The binder covered a largely hydrophobic surface on an anti-sigma factor antagonist from Rhodobacterales, formed by helices and their adjoining loops and edged with charged side chains. The binder itself was a helical miniprotein of 74 residues. Structures and outcomes alike were computed, so no statement about binding here reflects a measurement.

Target sequence: MNIKVTDDGSVALVRPEGKLDSSNAPEFEAAIVQVIDGKMTSLIIDLSKVTFMASAGLRVLLGTAKSLSRDDRALRVFGLNSLVRETFEISGFISIIDVRDSEAEARDGLD

Starting binder sequence: SEAERRFRRFVAFLLRLREKFLALKEGGEEEPEDEEARILAGMTPEEFDRYASGLIQFYREDILDYFEEEERSQ

Computed backbone of the complex, before any changes:
Amino acid sequence: MNIKVTDDGSVALVRPEGKLDSSNAPEFEAAIVQVIDGKMTSLIIDLSKVTFMASAGLRVLLGTAKSLSRDDRALRVFGLNSLVRETFEISGFISIIDVRDSEAEARDGLD
Amino acid sequence: SEAERRFRRFVAFLLRLREKFLALKEGGEEEPEDEEARILAGMTPEEFDRYASGLIQFYREDILDYFEEEERSQ
Repeated sequence: MNIKVTDDGSVALVRPEGKLDSSNAPEFEAAIVQVIDGKMTSLIIDLSKVTFMASAGLRVLLGTAKSLSRDDRALRVFGLNSLVRETFEISGFISIIDVRDSEAEARDGLD
Repeated sequence: SEAERRFRRFVAFLLRLREKFLALKEGGEEEPEDEEARILAGMTPEEFDRYASGLIQFYREDILDYFEEEERSQ
């Protein structure tokens, strides 16, 4: 799975690409842990190149949200496609994960 | 109960997706025009079943637990 990471010291941005399922969810989680562990930076996840998200990916997002919340760090996501967004809305996951409409909106107030 | 209603809505959503998935497979030759249809058309029946059952399991095991914890902290 291709995962691009940028970290400017204030905000880390993680950009996975492709189908996010049980075959690559551990890799996605490891990339997230690597950028947040031992720091206080907030995290933005760009889902705009994620075509499909199975439950394994949703679990990584939930665990990340819980972990950052304990430190009063923000987790924001953007770039949901229509299937992913509807899944978030119907399940109620949209009220757990801070979804923004663009990278600019996801960065607002963090840098 | 409210929890039962939320679960039924989620199951209804997955049943609608399954209906769309089956229609795409029975149509066979139609080019899907929307993004959801393209994603679904790219799955085998086995892949769809794993996807749907995984979402149900995530909802029951993780989402409901999260909201129950929120209620207790109020």

Each step made one mutation in the binder and was compared with the parent sequence, the best design up to that point.

Step 1 made F21→H in helix 1, where the phenylalanine had no steady contact with the target. The mutation was predicted to be tolerated but offered no gain, and it was not kept. Histidine made no lasting contact either, consistent with a position outside the interface.

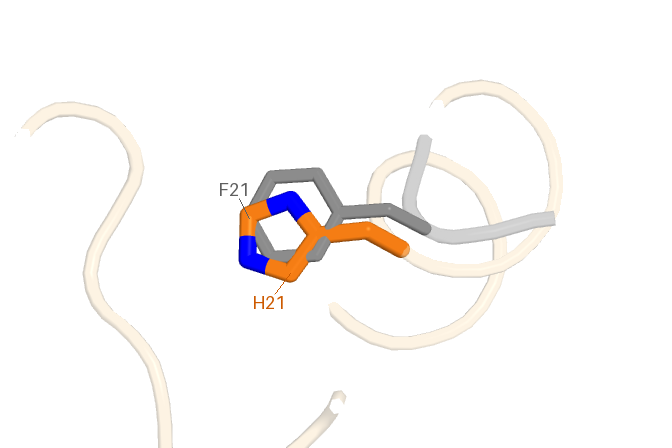
F21→H, with the old side chain in gray and the new in orange; target residues, blue in these close-ups, are too distant to appear. These views use one predicted model apiece and draw its polar contacts as dashes; the discussion ignores those that don't recur across predictions.

Step 2 tested I63→L in helix 3, where isoleucine rested against target F93. This was predicted to improve binding, and L63 entered the parent sequence. Leucine kept the F93 contact, while binder D62 gained packing against target R59 and binder E36 lost it against target L83. Moving the side-chain branch away from the backbone may have suited the helix and the fit against F93.

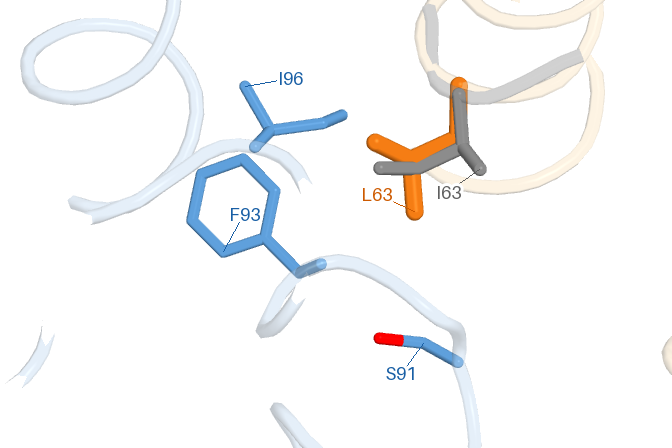
I63→L with target S91, F93 and I96.

In step 3, E36→Q replaced a helix 2 glutamate that lay near the like charge of target E86. Predicted binding was essentially unchanged, and the parent stood. Glutamine hydrogen-bonded to E86 and packed against target S82 and L83, but this apparently better pairing brought no net benefit.

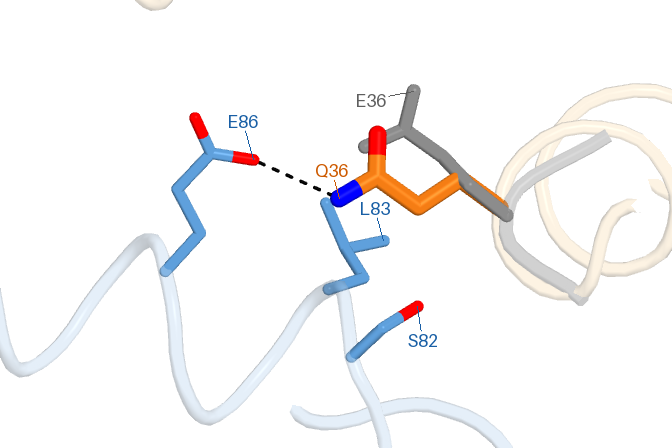
E36→Q with target S82, L83 and E86.

Step 4 introduced L55→M at a helix 3 leucine that touched target T87. The mutation was predicted to be neutral and was set aside. Methionine reached target A54, S55 and L58 as well as T87, while binder D62 lost its packing on target R59. The cost of ordering a more flexible side chain may have offset the wider contact.

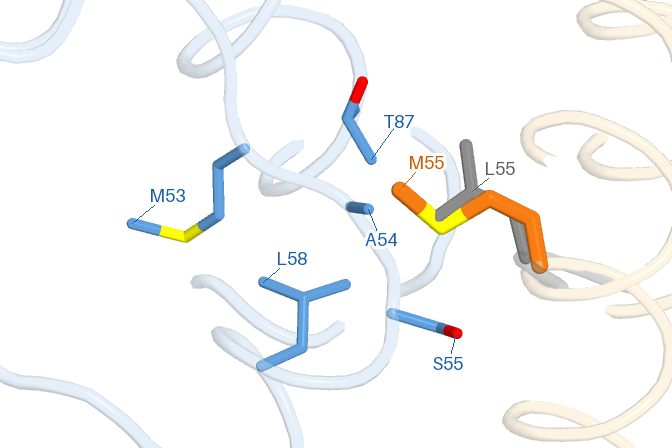
L55→M with target M53, A54, S55, L58 and T87.

Step 5, F58→L, altered a helix 3 phenylalanine lying against target L58, R59, L62 and F93. It was predicted to impair binding, so F58 stayed. The leucine touched target S55, L58 and R59 but no longer reached L62 or F93. Binder Y66 also lost target L62, although binder E61 gained a salt bridge to R59. A short, branched side chain probably filled this hydrophobic site less well.

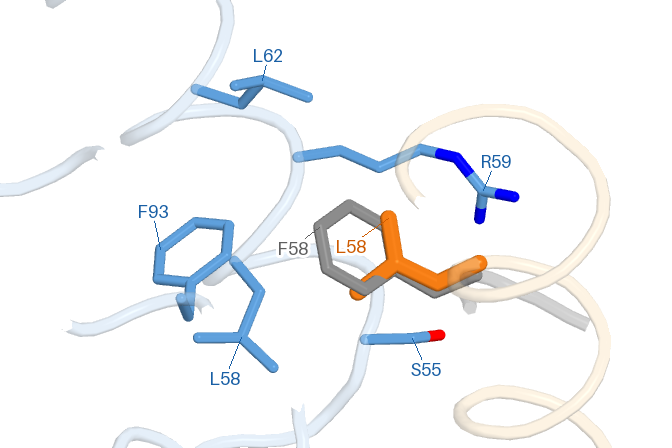
F58→L with target S55, L58, R59, L62 and F93.

In step 6, E47→Q changed a helix 3 glutamate that formed a salt bridge with target K19. The change was predicted to be tolerated, without earning a place in the parent. Glutamine had no steady target contact, suggesting that the salt bridge contributed little, as is common for ion pairs exposed to water.

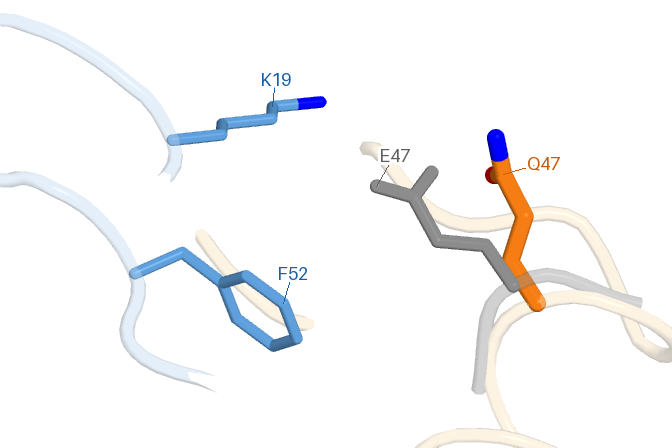
E47→Q with target K19 and F52.

Step 7 returned to the ring that contacted target L58, R59, L62 and F93, this time with F58→M. Predicted binding stayed about level, and phenylalanine was retained. Methionine, like leucine, touched target S55, L58 and R59 and lost L62 and F93, so those losses alone could not explain step 5. Its flexible chain may have adapted better, or a new hydrogen bond from binder Y59 to the backbone of target S91 may have compensated.

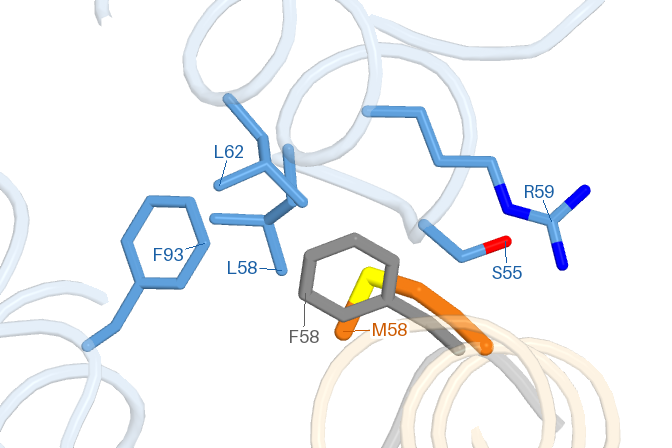
F58→M with target S55, L58, R59, L62 and F93.

Step 8 made Y59→L in helix 3, where tyrosine packed against target S91. The prediction showed no appreciable difference, and the mutation was dropped. Leucine preserved the contact, implying that neither the ring nor its hydroxyl was needed.

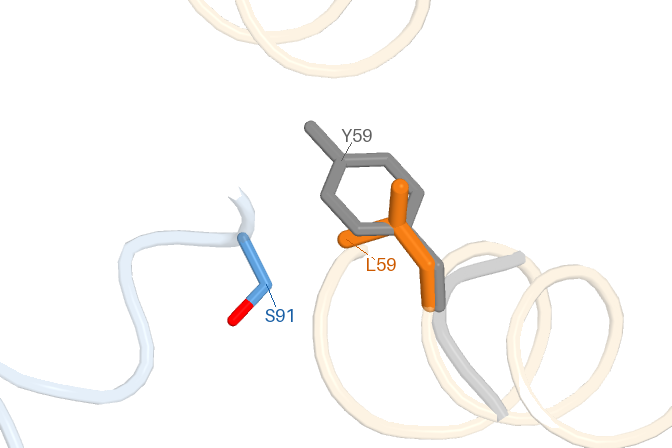
Y59→L with target S91.

Step 9 applied Y51→L to a helix 3 tyrosine seated against target F52 and A54. This was predicted to be severely damaging and was rejected. Leucine only grazed target F52, M53, A54 and L83. The salt bridge from binder R16 to target E86 and a hydrogen bond from binder E35 to target S82 also disappeared. The broad aromatic ring probably anchored this end of the interface in a way leucine could not.

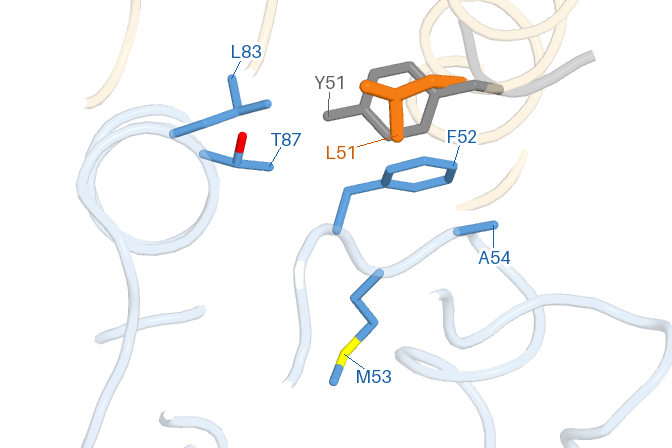
Y51→L with target F52, M53, A54, L83 and T87.

In step 10, D62→E lengthened a helix 3 aspartate that packed against target R59 and formed a salt bridge with it. The mutation was predicted to be advantageous and was carried forward. Glutamate kept the salt bridge and packed against target L62, and binder E61 also paired with R59. The extra methylene plausibly allowed ionic and nonpolar contact together, and glutamate favors helices more than aspartate does. The gain came despite the loss of the R16 bridge to target E86 and of binder Y66 contacts with target L62 and K66.

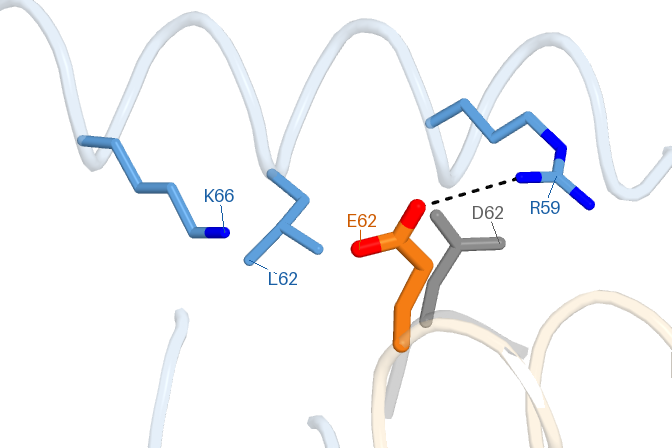
D62→E with target R59, L62 and K66.

Step 11, Y59→G, removed the side chain that lay against target S91. Binding was predicted to improve, and G59 joined the parent sequence. Glycine made no steady contact itself, but binder L63 now packed against target S91, binder L55 against target L58, and binder E47 against target K19. Glycine usually destabilizes helices, but here the freed space may have let helix 3 settle closer, which the still bulky leucine of step 8 would not have allowed.

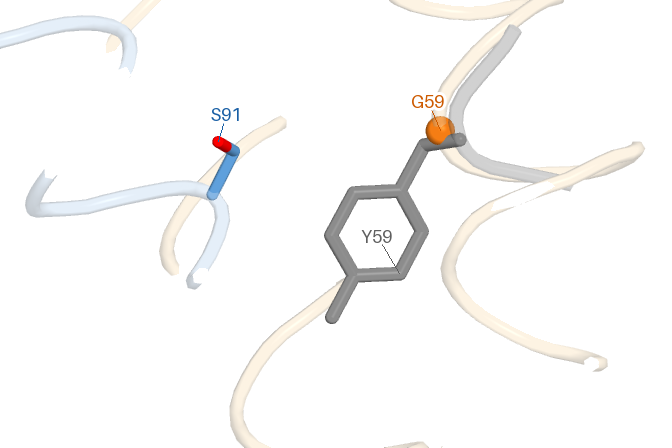
Y59→G with target S91.

Step 12 tested R6→I in helix 1, where arginine packed against target S91. It was predicted to impair binding greatly, and arginine was kept. Isoleucine still touched S91, but binder F10 lost target T87, and the new packing by binder E47 and L55 vanished. Meanwhile, binder R16 and Y66 recovered their earlier contacts. A β-branched residue may have shifted how the helices sat, though the contacts did not account for so large an effect.

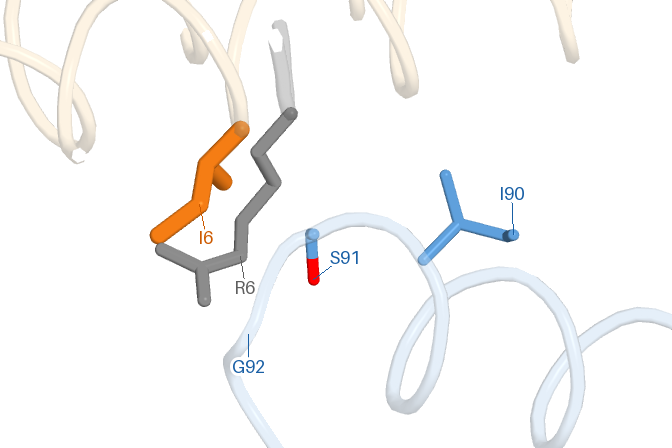
R6→I with target I90, S91 and G92.

Step 13 repeated E36→Q in the updated parent, where the glutamate still lay near target E86. Once more the mutation was predicted to be tolerated, and it was not adopted. Glutamine again hydrogen-bonded to E86 and touched target S82 and L83, reinforcing the inference that the original repulsion was minor.

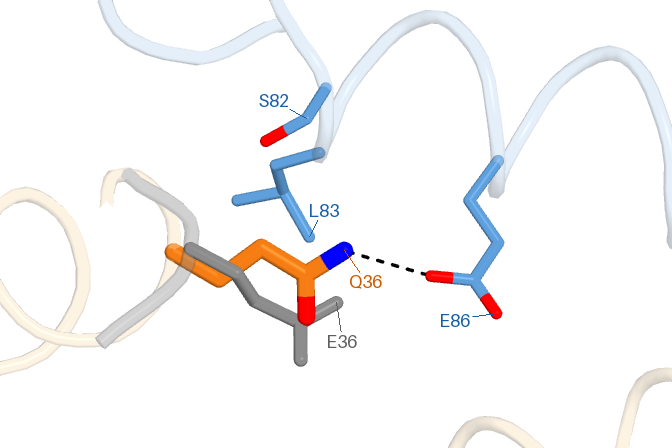
E36→Q in the updated parent, with target S82, L83 and E86.

In step 14, F13→E replaced a helix 1 ring that covered target E86, T87 and I90. The mutation was predicted to be damaging and was discarded. Glutamate retained packing only with I90 and placed a negative charge beside E86. Binder F10 lost target T87 and binder L17 lost target L83, though other neighbors gained contacts. Lost hydrophobic cover and charge repulsion probably both contributed.

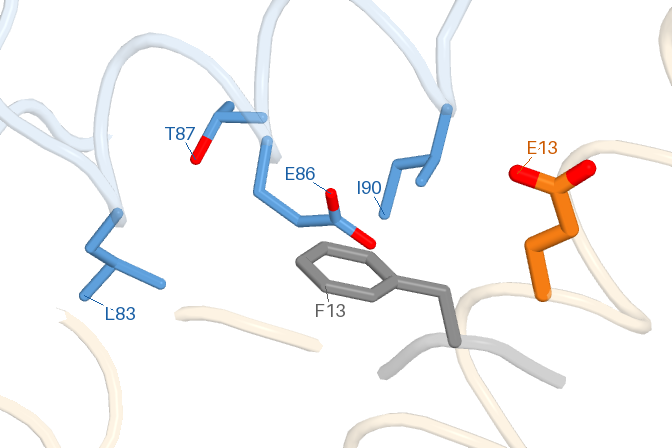
F13→E with target L83, E86, T87 and I90.

Step 15 made R50→A at a helix 3 position with no persistent target contact. No real change in binding was predicted, and the parent was kept. Alanine also stayed clear of the target, so the arginine appeared dispensable to the interface.

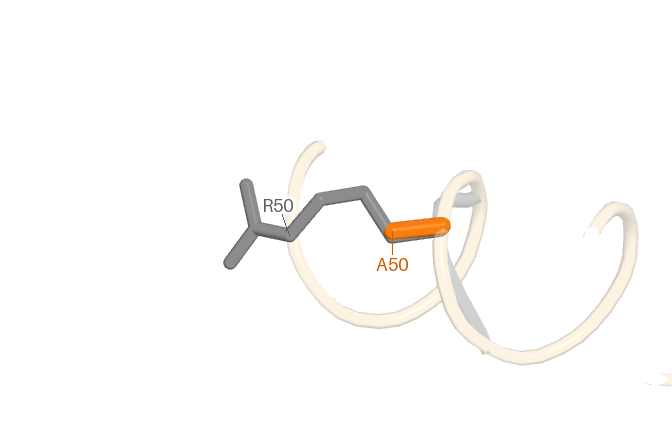
R50→A, with no target residue near enough to draw.

Step 16 introduced Q57→E in helix 3, where glutamine brushed target R59. It was predicted to be neutral and was not retained. Glutamate remained just as marginal and formed no salt bridge, perhaps because binder E61 and E62 already engaged that arginine.

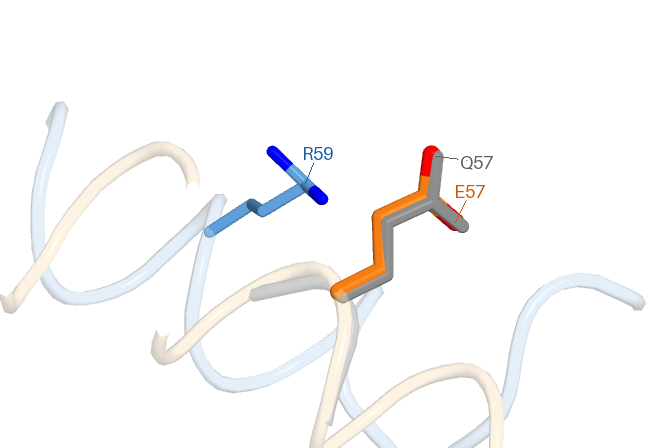
Q57→E with target R59.

Step 17, S73→R, changed a serine near the C terminus that lacked steady target contact. The substitution was predicted to be tolerated, leaving the parent as it was. Even the longer arginine found no partner on the target.

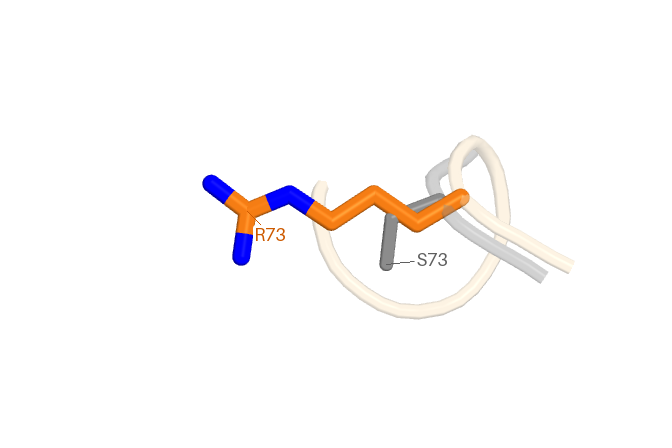
S73→R, with no target residue close enough to show.

In step 18, E26→R reversed the charge of a helix 1 residue that did not engage the target. Predicted binding held steady, and the mutation was left out. Arginine made no stable contact either, which probably explained the indifference to charge.

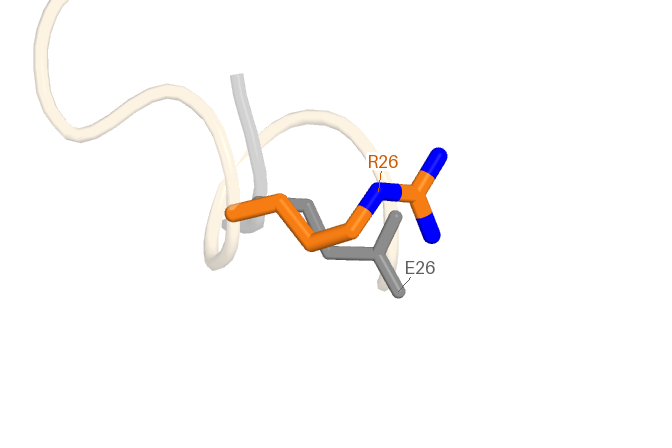
E26→R, with no target residue within drawing range.

The best design combined I63→L, D62→E and Y59→G. It was predicted to bind far better than the starting design, with a confidently modelled interface.

Final binder sequence: SEAERRFRRFVAFLLRLREKFLALKEGGEEEPEDEEARILAGMTPEEFDRYASGLIQFGREELLDYFEEEERSQ

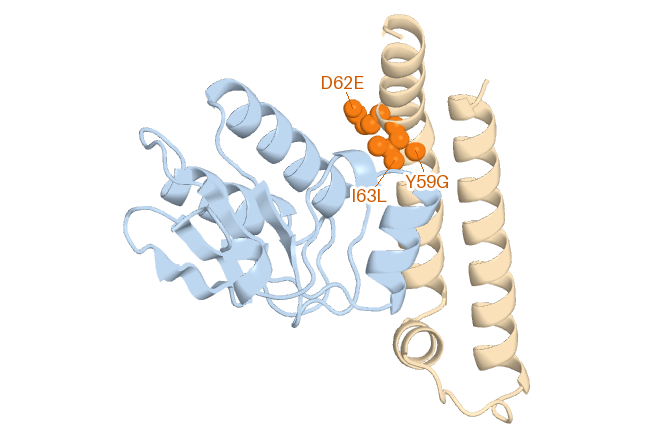
The final complex, with the target in pale blue, the binder in pale orange and the side chains that differ from the start as orange spheres.

Overall, the predictions favored large nonpolar side chains across the target's hydrophobic face. Binder Y51 lay against target F52 and A54, binder F13 over target E86, T87 and I90, and binder F58 against the patch around target L58, L62 and F93. Methionine was an acceptable substitute at position 58. Binder F10, L17, I39, M43, Y66 and F67 extended this cover, and binder E35 and G54 hydrogen-bonded to target S82 and S55, respectively, but none of these was varied.

Near target S91 and F93, the predictions preferred leucine at binder position 63, glycine at 59 and arginine at 6. Target R59 was better served by glutamate than aspartate at binder position 62. The changes to avoid were leucine at binder positions 51 or 58, isoleucine at 6, and an acid at 13 facing target E86. Adjusting peripheral charges or residues away from the interface brought no predicted gain.